# Nanobody variants against a DUF4176 protein

The target is a DUF4176 domain-containing protein from Lachnospiraceae.

Target sequence: MNDNYLKLGSVFMQKTPNTMPLMVVGYLPVHPDTEEMYDYLVVLYPQGWISENSLLMIDHEEVGEVLFGGYFDEKTDEVMSKIQALE

Starting nanobody, numbered sequentially like the target: QVQLVESGGGLVQAGGSLRLSCAASGSIASVNVMGWYRQAPGKQRELVAAIFGGIIPLYADSVKGRFTISRDNAKNTVYLQMNSLKPGDTAVYYCNLYQFEDYRLKAYWGQGTQVTVSS

Every structure and binding outcome here comes from computation, and none has been measured.

## 1. L58I, F100I, Y103W and R104Y

Do these replacements render the binder less effective at binding the target?

Yes, it is predicted to be less effective. The variant alters one CDR2 residue and three in CDR3, removing a positive charge at 104. Neither it nor the starting design docks convincingly, so contacts cannot explain the decline. The starting design remains the reference, the best so far, on which each variant is built.

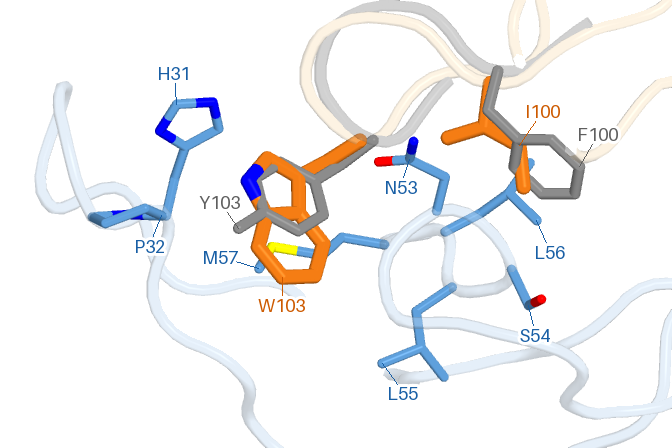
Y103W and F100I near target His31, Pro32 and Asn53 to Met57, with old side chains gray, new ones orange and target residues blue. Dashes in these pictures mark polar contacts in a single prediction; the description keeps to bonds found in a majority of the models.

## 2. Y103V

Does Y103V weaken or strengthen the binder's association with the target?

It weakens the predicted association. Valine trades a large aromatic ring and its hydroxyl in CDR3 for a short, branched side chain. With the binding position still uncertain, no particular contact can be blamed.

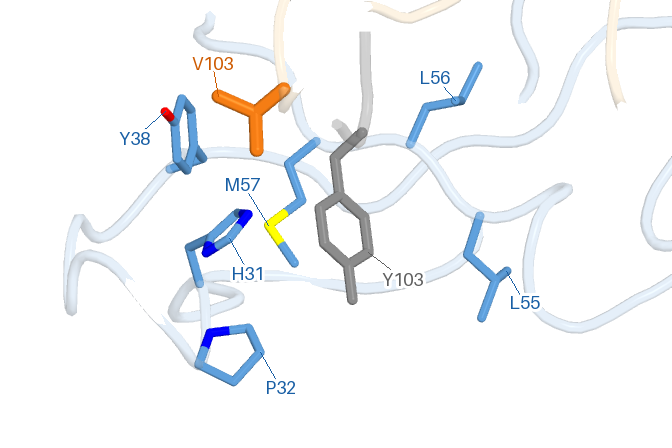
Y103V near target His31, Pro32, Tyr38 and Leu55 to Met57.

## 3. V33I, F52Y, Y103H and L105M

True or false: these replacements would boost the binder's affinity for the target.

False; predicted affinity goes down. The replacements are fairly conservative and span all three CDRs, but the nanobody still finds no reliable placement, and their effects cannot be separated.

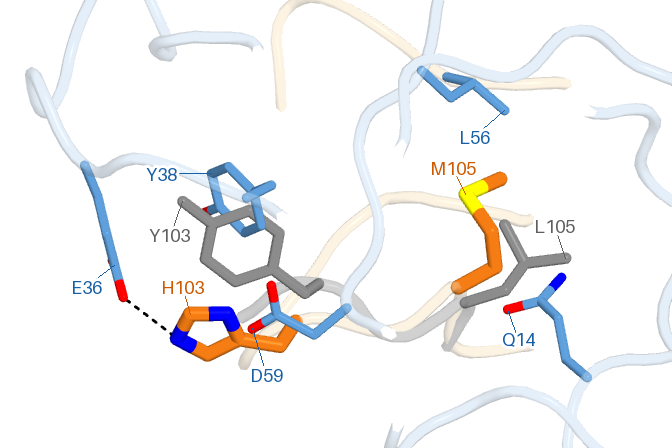
Y103H and L105M near target Gln14, Glu36, Tyr38, Leu56 and Asp59, with the old binder laid onto the new pose.

## 4. F52V, F100N, Y103M and R104F

Judge this variant: does binding to the target drop?

Yes, modelled binding drops. Three aromatic side chains leave CDR2 and CDR3, while a new one displaces an arginine. Docking remains too uncertain to say why this hurts.

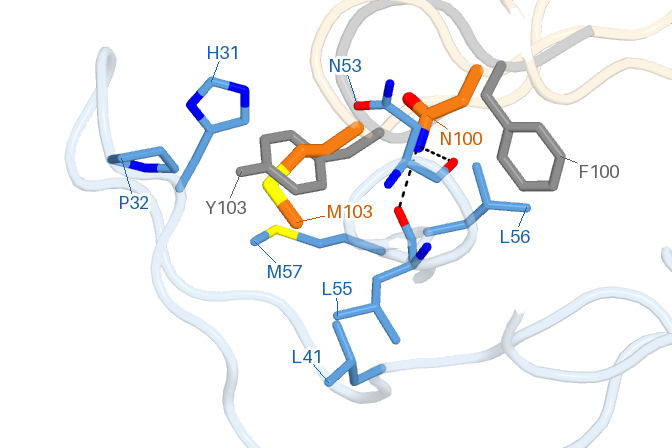
Y103M and F100N near target His31, Pro32, Asn53 and Leu55 to Met57.

## 5. Y98L

What happens to affinity for the target when Y98L is introduced into the binder?

Predicted affinity rises sharply. A well-defined complex appears, with the binder's Leu98 in CDR3 resting against target Thr19 and Met20. Leucine is shorter than tyrosine and wholly nonpolar, so it plausibly fits this loop where the ring and hydroxyl could not. Y98L is carried forward in the new reference.

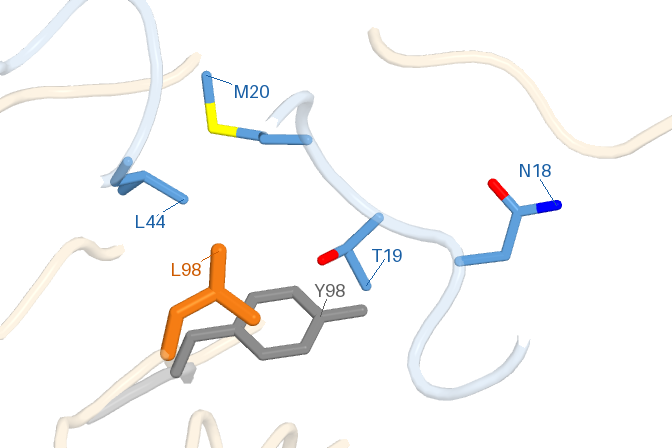
Y98L beside target Asn18, Thr19, Met20 and Leu44.

## 6. I56L

Does I56L render the binder less effective at binding the target?

No; it is predicted to be about equally effective. Ile56 in the binder's CDR2 has no consistent partner, and leucine only grazes target Gln47. Binder Phe52 exchanges target Met20 and Pro46 for Ile50, and binder Tyr103 loses a hydrogen bond to target Glu52. These shifts bring no net gain, and the reference stands.

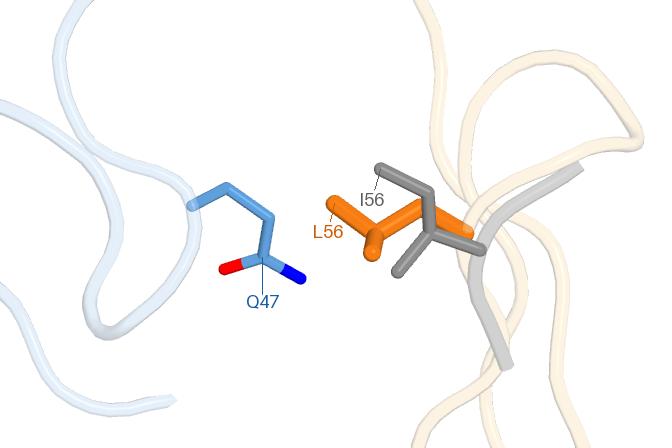
I56L beside target Gln47.

## 7. L58I, F100M, D102N and A107G

Does this variant weaken or strengthen the association with the target?

It weakens it in the prediction. In the binder's CDR3, Phe100 covers target Leu44, Asn53, Ser54 and Leu56, whereas methionine keeps only Asn53 and Leu56. Glycine at 107 loosens alanine's contact with target Pro17, and binder Tyr103 leaves target Leu55.

Binder position 58 still meets target Pro46, and Asn102 keeps the hydrogen bond to target His31 while removing a negative charge near target Asp33. Lost nonpolar contact may outweigh that relief, though no single replacement can be blamed.

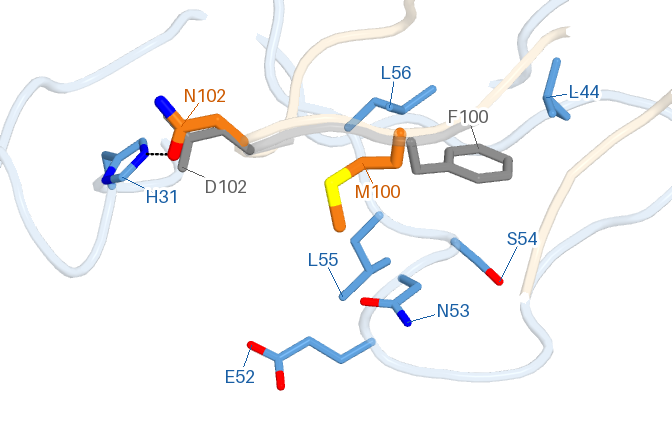
F100M and D102N near target His31, Leu44 and Glu52 to Leu56.

## 8. I56L, L58V, F100A and R104K

True or false: these replacements would boost affinity for the target.

True, computed affinity goes up. Binder Lys104 preserves arginine's salt bridge to target Glu62 and hydrogen bond to the Met57 backbone, and also lies against target Tyr38. Binder Val58 retains target Pro46, while binder Leu56 has no lasting partner.

Ala100 gives up phenylalanine's broad contact, only brushing target Asn53, Leu55 and Leu56. Yet CDR1 gains: binder Ser30 hydrogen-bonds to target Asn53, and binder Val31 meets target Ile50 and Asn53. Removing the ring may let CDR1 settle closer, but the credit belongs to the set. All four replacements enter the reference.

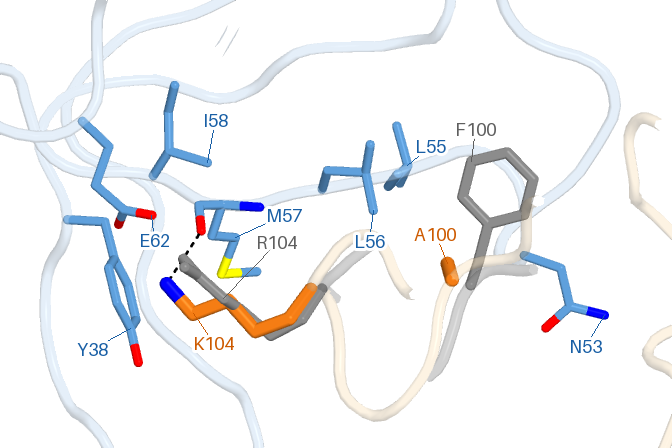
R104K and F100A near target Tyr38, Asn53, Leu55 to Ile58 and Glu62.

## 9. D102N

Judge the D102N variant: does binding drop?

No, predicted binding holds about steady. Asparagine keeps the hydrogen bond that binder Asp102 makes to target His31, though it no longer nestles against that residue. The negative charge therefore seems dispensable, but removing it earns nothing, and Asp102 stays.

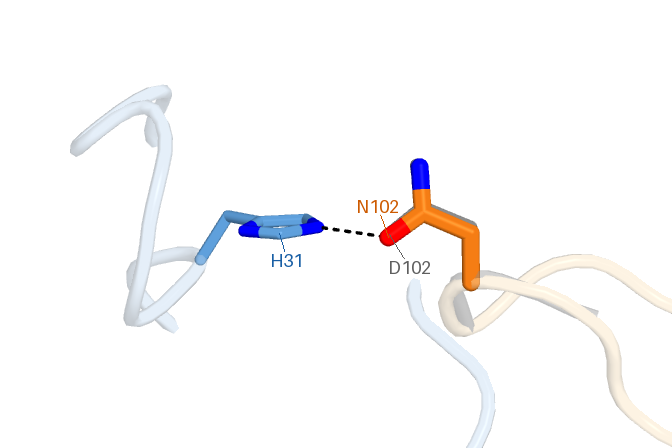
D102N beside target His31.

## 10. F52Y

What happens to affinity when F52Y is introduced into the binder?

Computed affinity falls. Phe52 in CDR2 sits against target Met20, Pro46 and Gln47; tyrosine abandons these for Ile50. The hydrogen bond between binder Ser30 and target Asn53 also disappears. The added hydroxyl probably suits this largely nonpolar patch poorly, pushing the ring elsewhere.

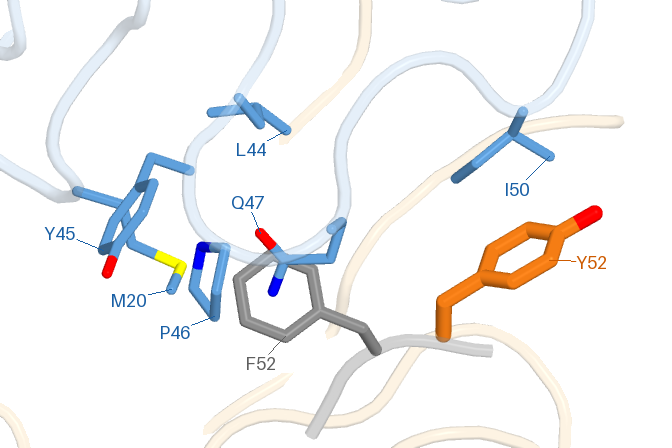
F52Y among target Met20, Leu44 to Gln47 and Ile50.

## 11. Q99D

Does Q99D render the binder less effective at binding the target?

Yes, far less effective according to the prediction. Neither side chain at this CDR3 position contacts the target consistently, so direct contacts do not explain the loss. Elsewhere, binder Val31 leaves target Ile50, Ala50 leaves target Met20, and Tyr103 loses its hydrogen bond to target Glu52, although other contacts form. Aspartate may disturb the loop's shape, or its charge may be unwelcome near this acidic target.

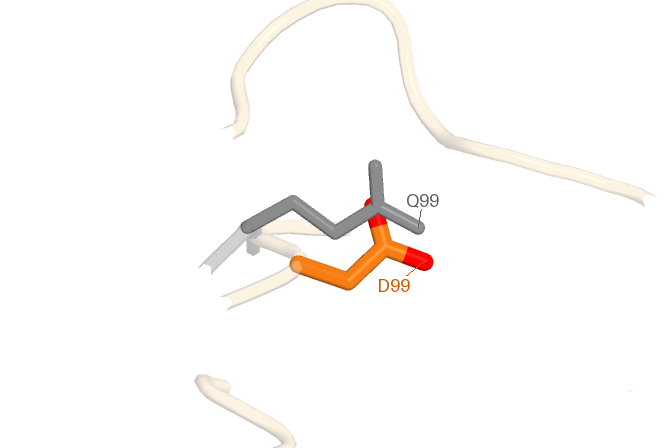
Q99D, with no target residue close enough to be drawn.

## 12. A100G, Y103K, K104E and A107L

Does this variant weaken or strengthen the association with the target?

It greatly weakens the modelled association, and the complex is no longer well defined. Lysine replaces binder Tyr103, which spans target His31, Pro32, Glu52, Leu55 and Met57. Glutamate at 104 reverses the charge that pairs with target Glu62, likely turning attraction into repulsion. Glycine at 100 adds flexibility, and leucine at 107 adds bulk beside target Pro17. Any of these could contribute.

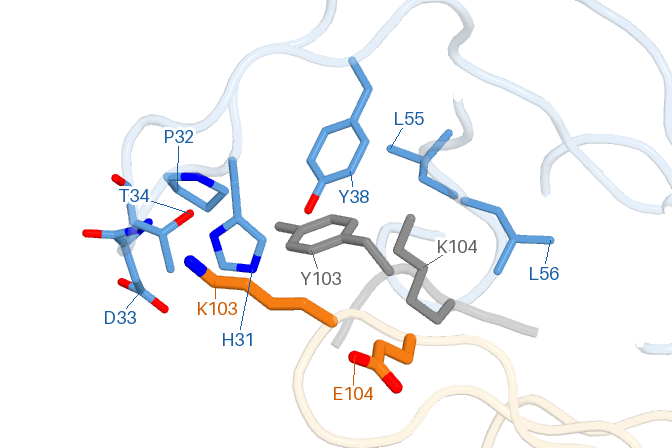
Y103K and K104E near target His31 to Thr34, Tyr38, Leu55 and Leu56, with the variant laid onto the earlier design's pose.

## 13. A100V

True or false: A100V would boost the binder's affinity.

False; predicted affinity stays about level. Valine makes firmer contact than alanine, lying against target Asn53, Ser54 and Leu56. However, binder Ser30 loses its hydrogen bond to target Asn53, and binder Tyr103 loses some contact with target Glu52. Gains and losses appear to cancel, and Ala100 stays.

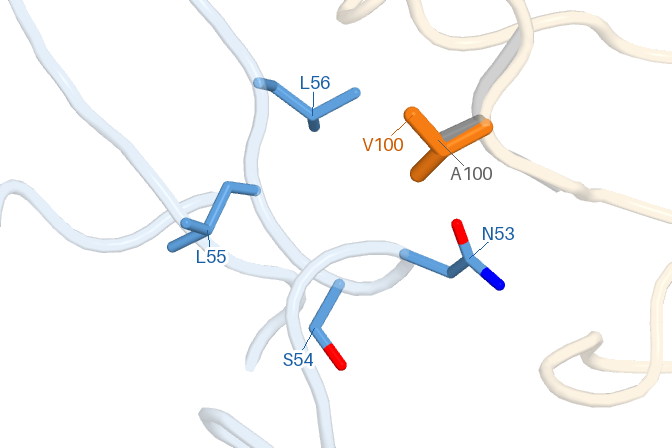
A100V beside target Asn53 to Leu56.

## 14. V31L, F52L, L98R and L105Y

Judge this variant: does binding drop?

Yes, predicted binding drops steeply, and docking becomes unreliable. Arginine puts a long, charged side chain where binder Leu98 meets target Thr19 and Met20. Tyrosine enlarges binder Leu105, which fits against target Pro17, Leu44 and Leu56. The binder also loses its Phe52 ring and lengthens Val31 beside target Ile50 and Asn53. Several nonpolar contacts are disturbed at once, so the cause cannot be isolated.

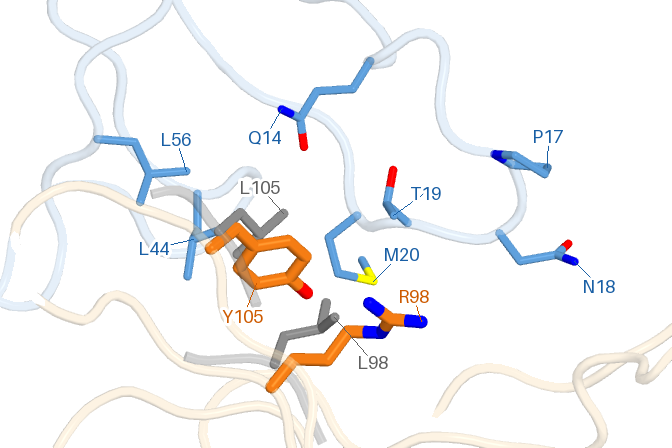
L105Y and L98R near target Gln14, Pro17 to Met20, Leu44 and Leu56.

## 15. Y103D

What happens to affinity when Y103D is introduced into the binder?

Predicted affinity falls sharply, and the nanobody loses its defined placement. Binder Tyr103 lies across target His31, Pro32, Glu52, Leu55 and Met57, hydrogen-bonds to Glu52, and pairs backbone to backbone with Met57. Aspartate is too short to cover that surface and brings a negative charge near the glutamate. This lone replacement suggests that the tyrosine is an anchor.

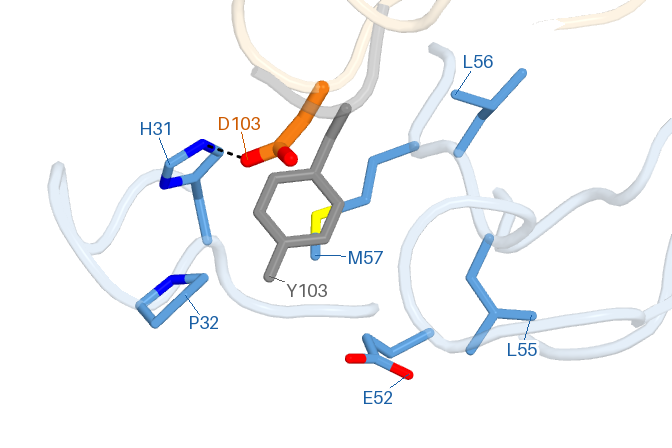
Y103D among target His31, Pro32, Glu52 and Leu55 to Met57.

## 16. A50V

Does A50V render the binder less effective at binding the target?

Yes, it is expected to be less effective. Both alanine and valine at this CDR2 position touch target Met20, but with valine, binder Leu47 loses Met20 and binder Tyr103 loses some contact with target Glu52. The space probably has little room for a branched side chain.

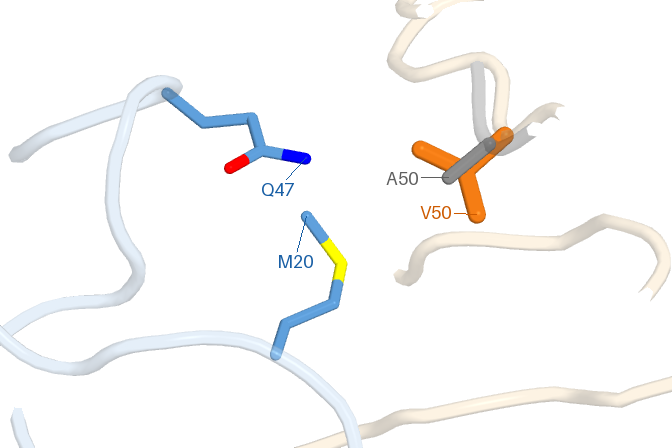
A50V beside target Met20 and Gln47.

## 17. I55G

Does I55G weaken or strengthen the association with the target?

It strengthens the predicted association. Neither isoleucine nor glycine here in CDR2 has a regular target partner, so the benefit looks indirect. Binder Phe52 now reaches target Leu44, and binder Leu56 settles against target Pro46 and Gln47, although binder Leu47 leaves target Met20. Glycine may permit a turn that seats its neighbours better. I55G joins the reference.

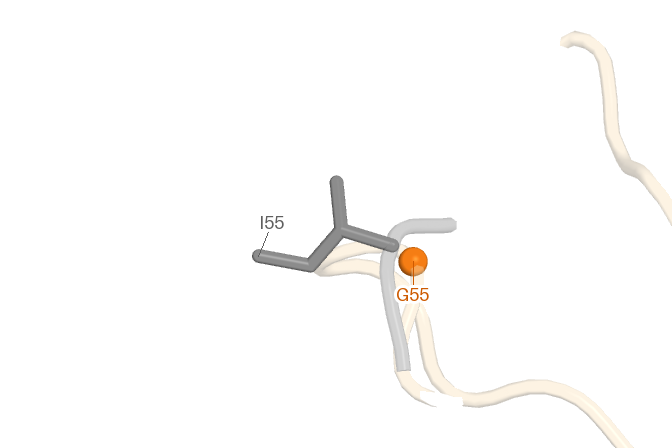
I55G, with no target residue close enough to be drawn.

## 18. V31R, A50W, L56N and A100W

True or false: these replacements would boost affinity for the target.

False; computed affinity goes far down. Binder Trp100 gains a hydrogen bond to the target Asn53 backbone and fuller contact there, and Trp50 still touches target Met20. But Arg31 loses target Ile50, and the polar Asn56 lets go of target Pro46 and Gln47. Binder Ser30, Tyr37 and Phe52 also lose contacts. Together, the added bulk and polarity probably spoil the fit.

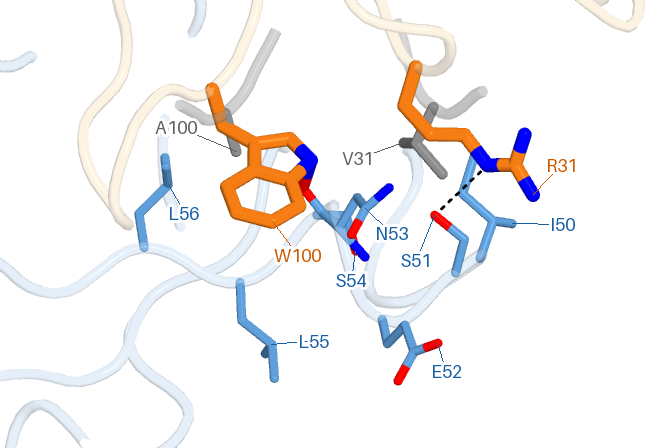
A100W and V31R near target Ile50 to Leu56.

## 19. S30Q, F52Q, G53N and K104S

Judge this variant: does binding drop?

Yes, modelled binding drops heavily. Binder Gln30 lacks serine's hydrogen bond to target Asn53. Gln52 keeps only target Gln47, giving up Met20, Leu44 and Pro46, and binder Leu56 also comes away. Ser104 merely skims target Leu56, losing lysine's hold on target Tyr38 and the Met57 backbone. Binder position 53 stays out of contact. The decline probably reflects these combined losses.

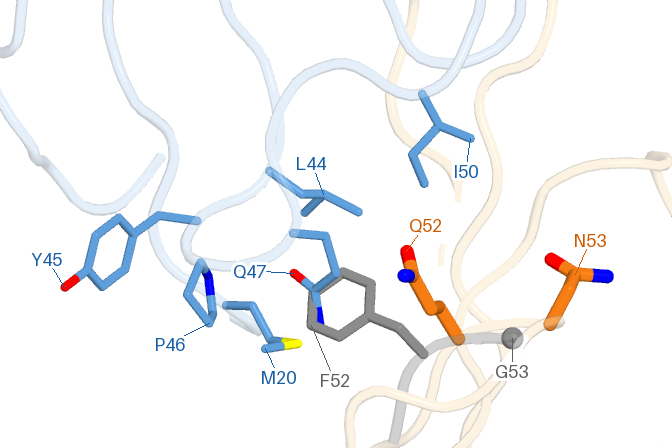
F52Q and G53N near target Met20, Leu44 to Gln47 and Ile50.

## What this target wants from a binder

The best design carries I55G, I56L, L58V, Y98L, F100A and R104K. It forms a confidently modelled complex and is predicted to bind far better than the start.

Final sequence: QVQLVESGGGLVQAGGSLRLSCAASGSIASVNVMGWYRQAPGKQRELVAAIFGGGLPVYADSVKGRFTISRDNAKNTVYLQMNSLKPGDTAVYYCNLLQAEDYKLKAYWGQGTQVTVSS

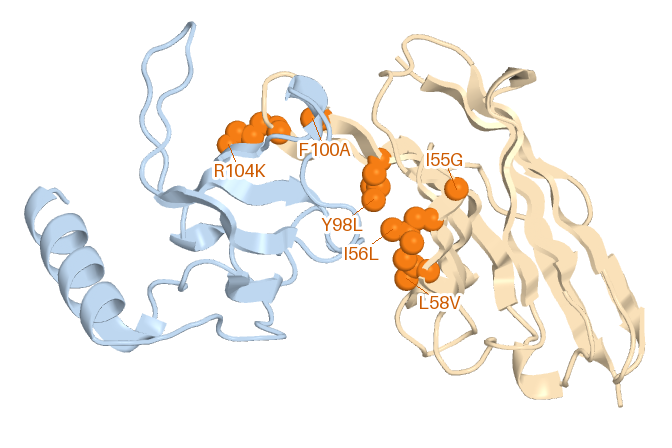
The final complex, with the target pale blue, the binder pale orange and side chains that differ from the start as orange spheres.

The predictions favor compact, nonpolar side chains around target Thr19 and Met20: binder Leu98, the decisive replacement, and a small Ala50, supported by Val33 and framework Tyr37 and Trp109. Around target Pro46 they favor the binder's hydroxyl-free Phe52 ring, with aliphatic Leu56 and Val58 and a glycine at 55.

In CDR3, they favor Tyr103 spread across target His31, Pro32, Leu55 and Met57, and Lys104 reaching target Tyr38 and the Met57 backbone. Binder Leu105 and Ala107 cover target Pro17. Position 102 accepts aspartate or asparagine as a partner for target His31. Alanine or valine suffices at 100, and with alanine, binder Ser30 hydrogen-bonds to target Asn53.

The predictions disfavor aspartate at binder positions 99 and 103, tyrosine at 52 and 98, and valine at 50. Variants that change several established contacts to bulkier, charged or polar residues also fare poorly, even when one new side chain makes more contact.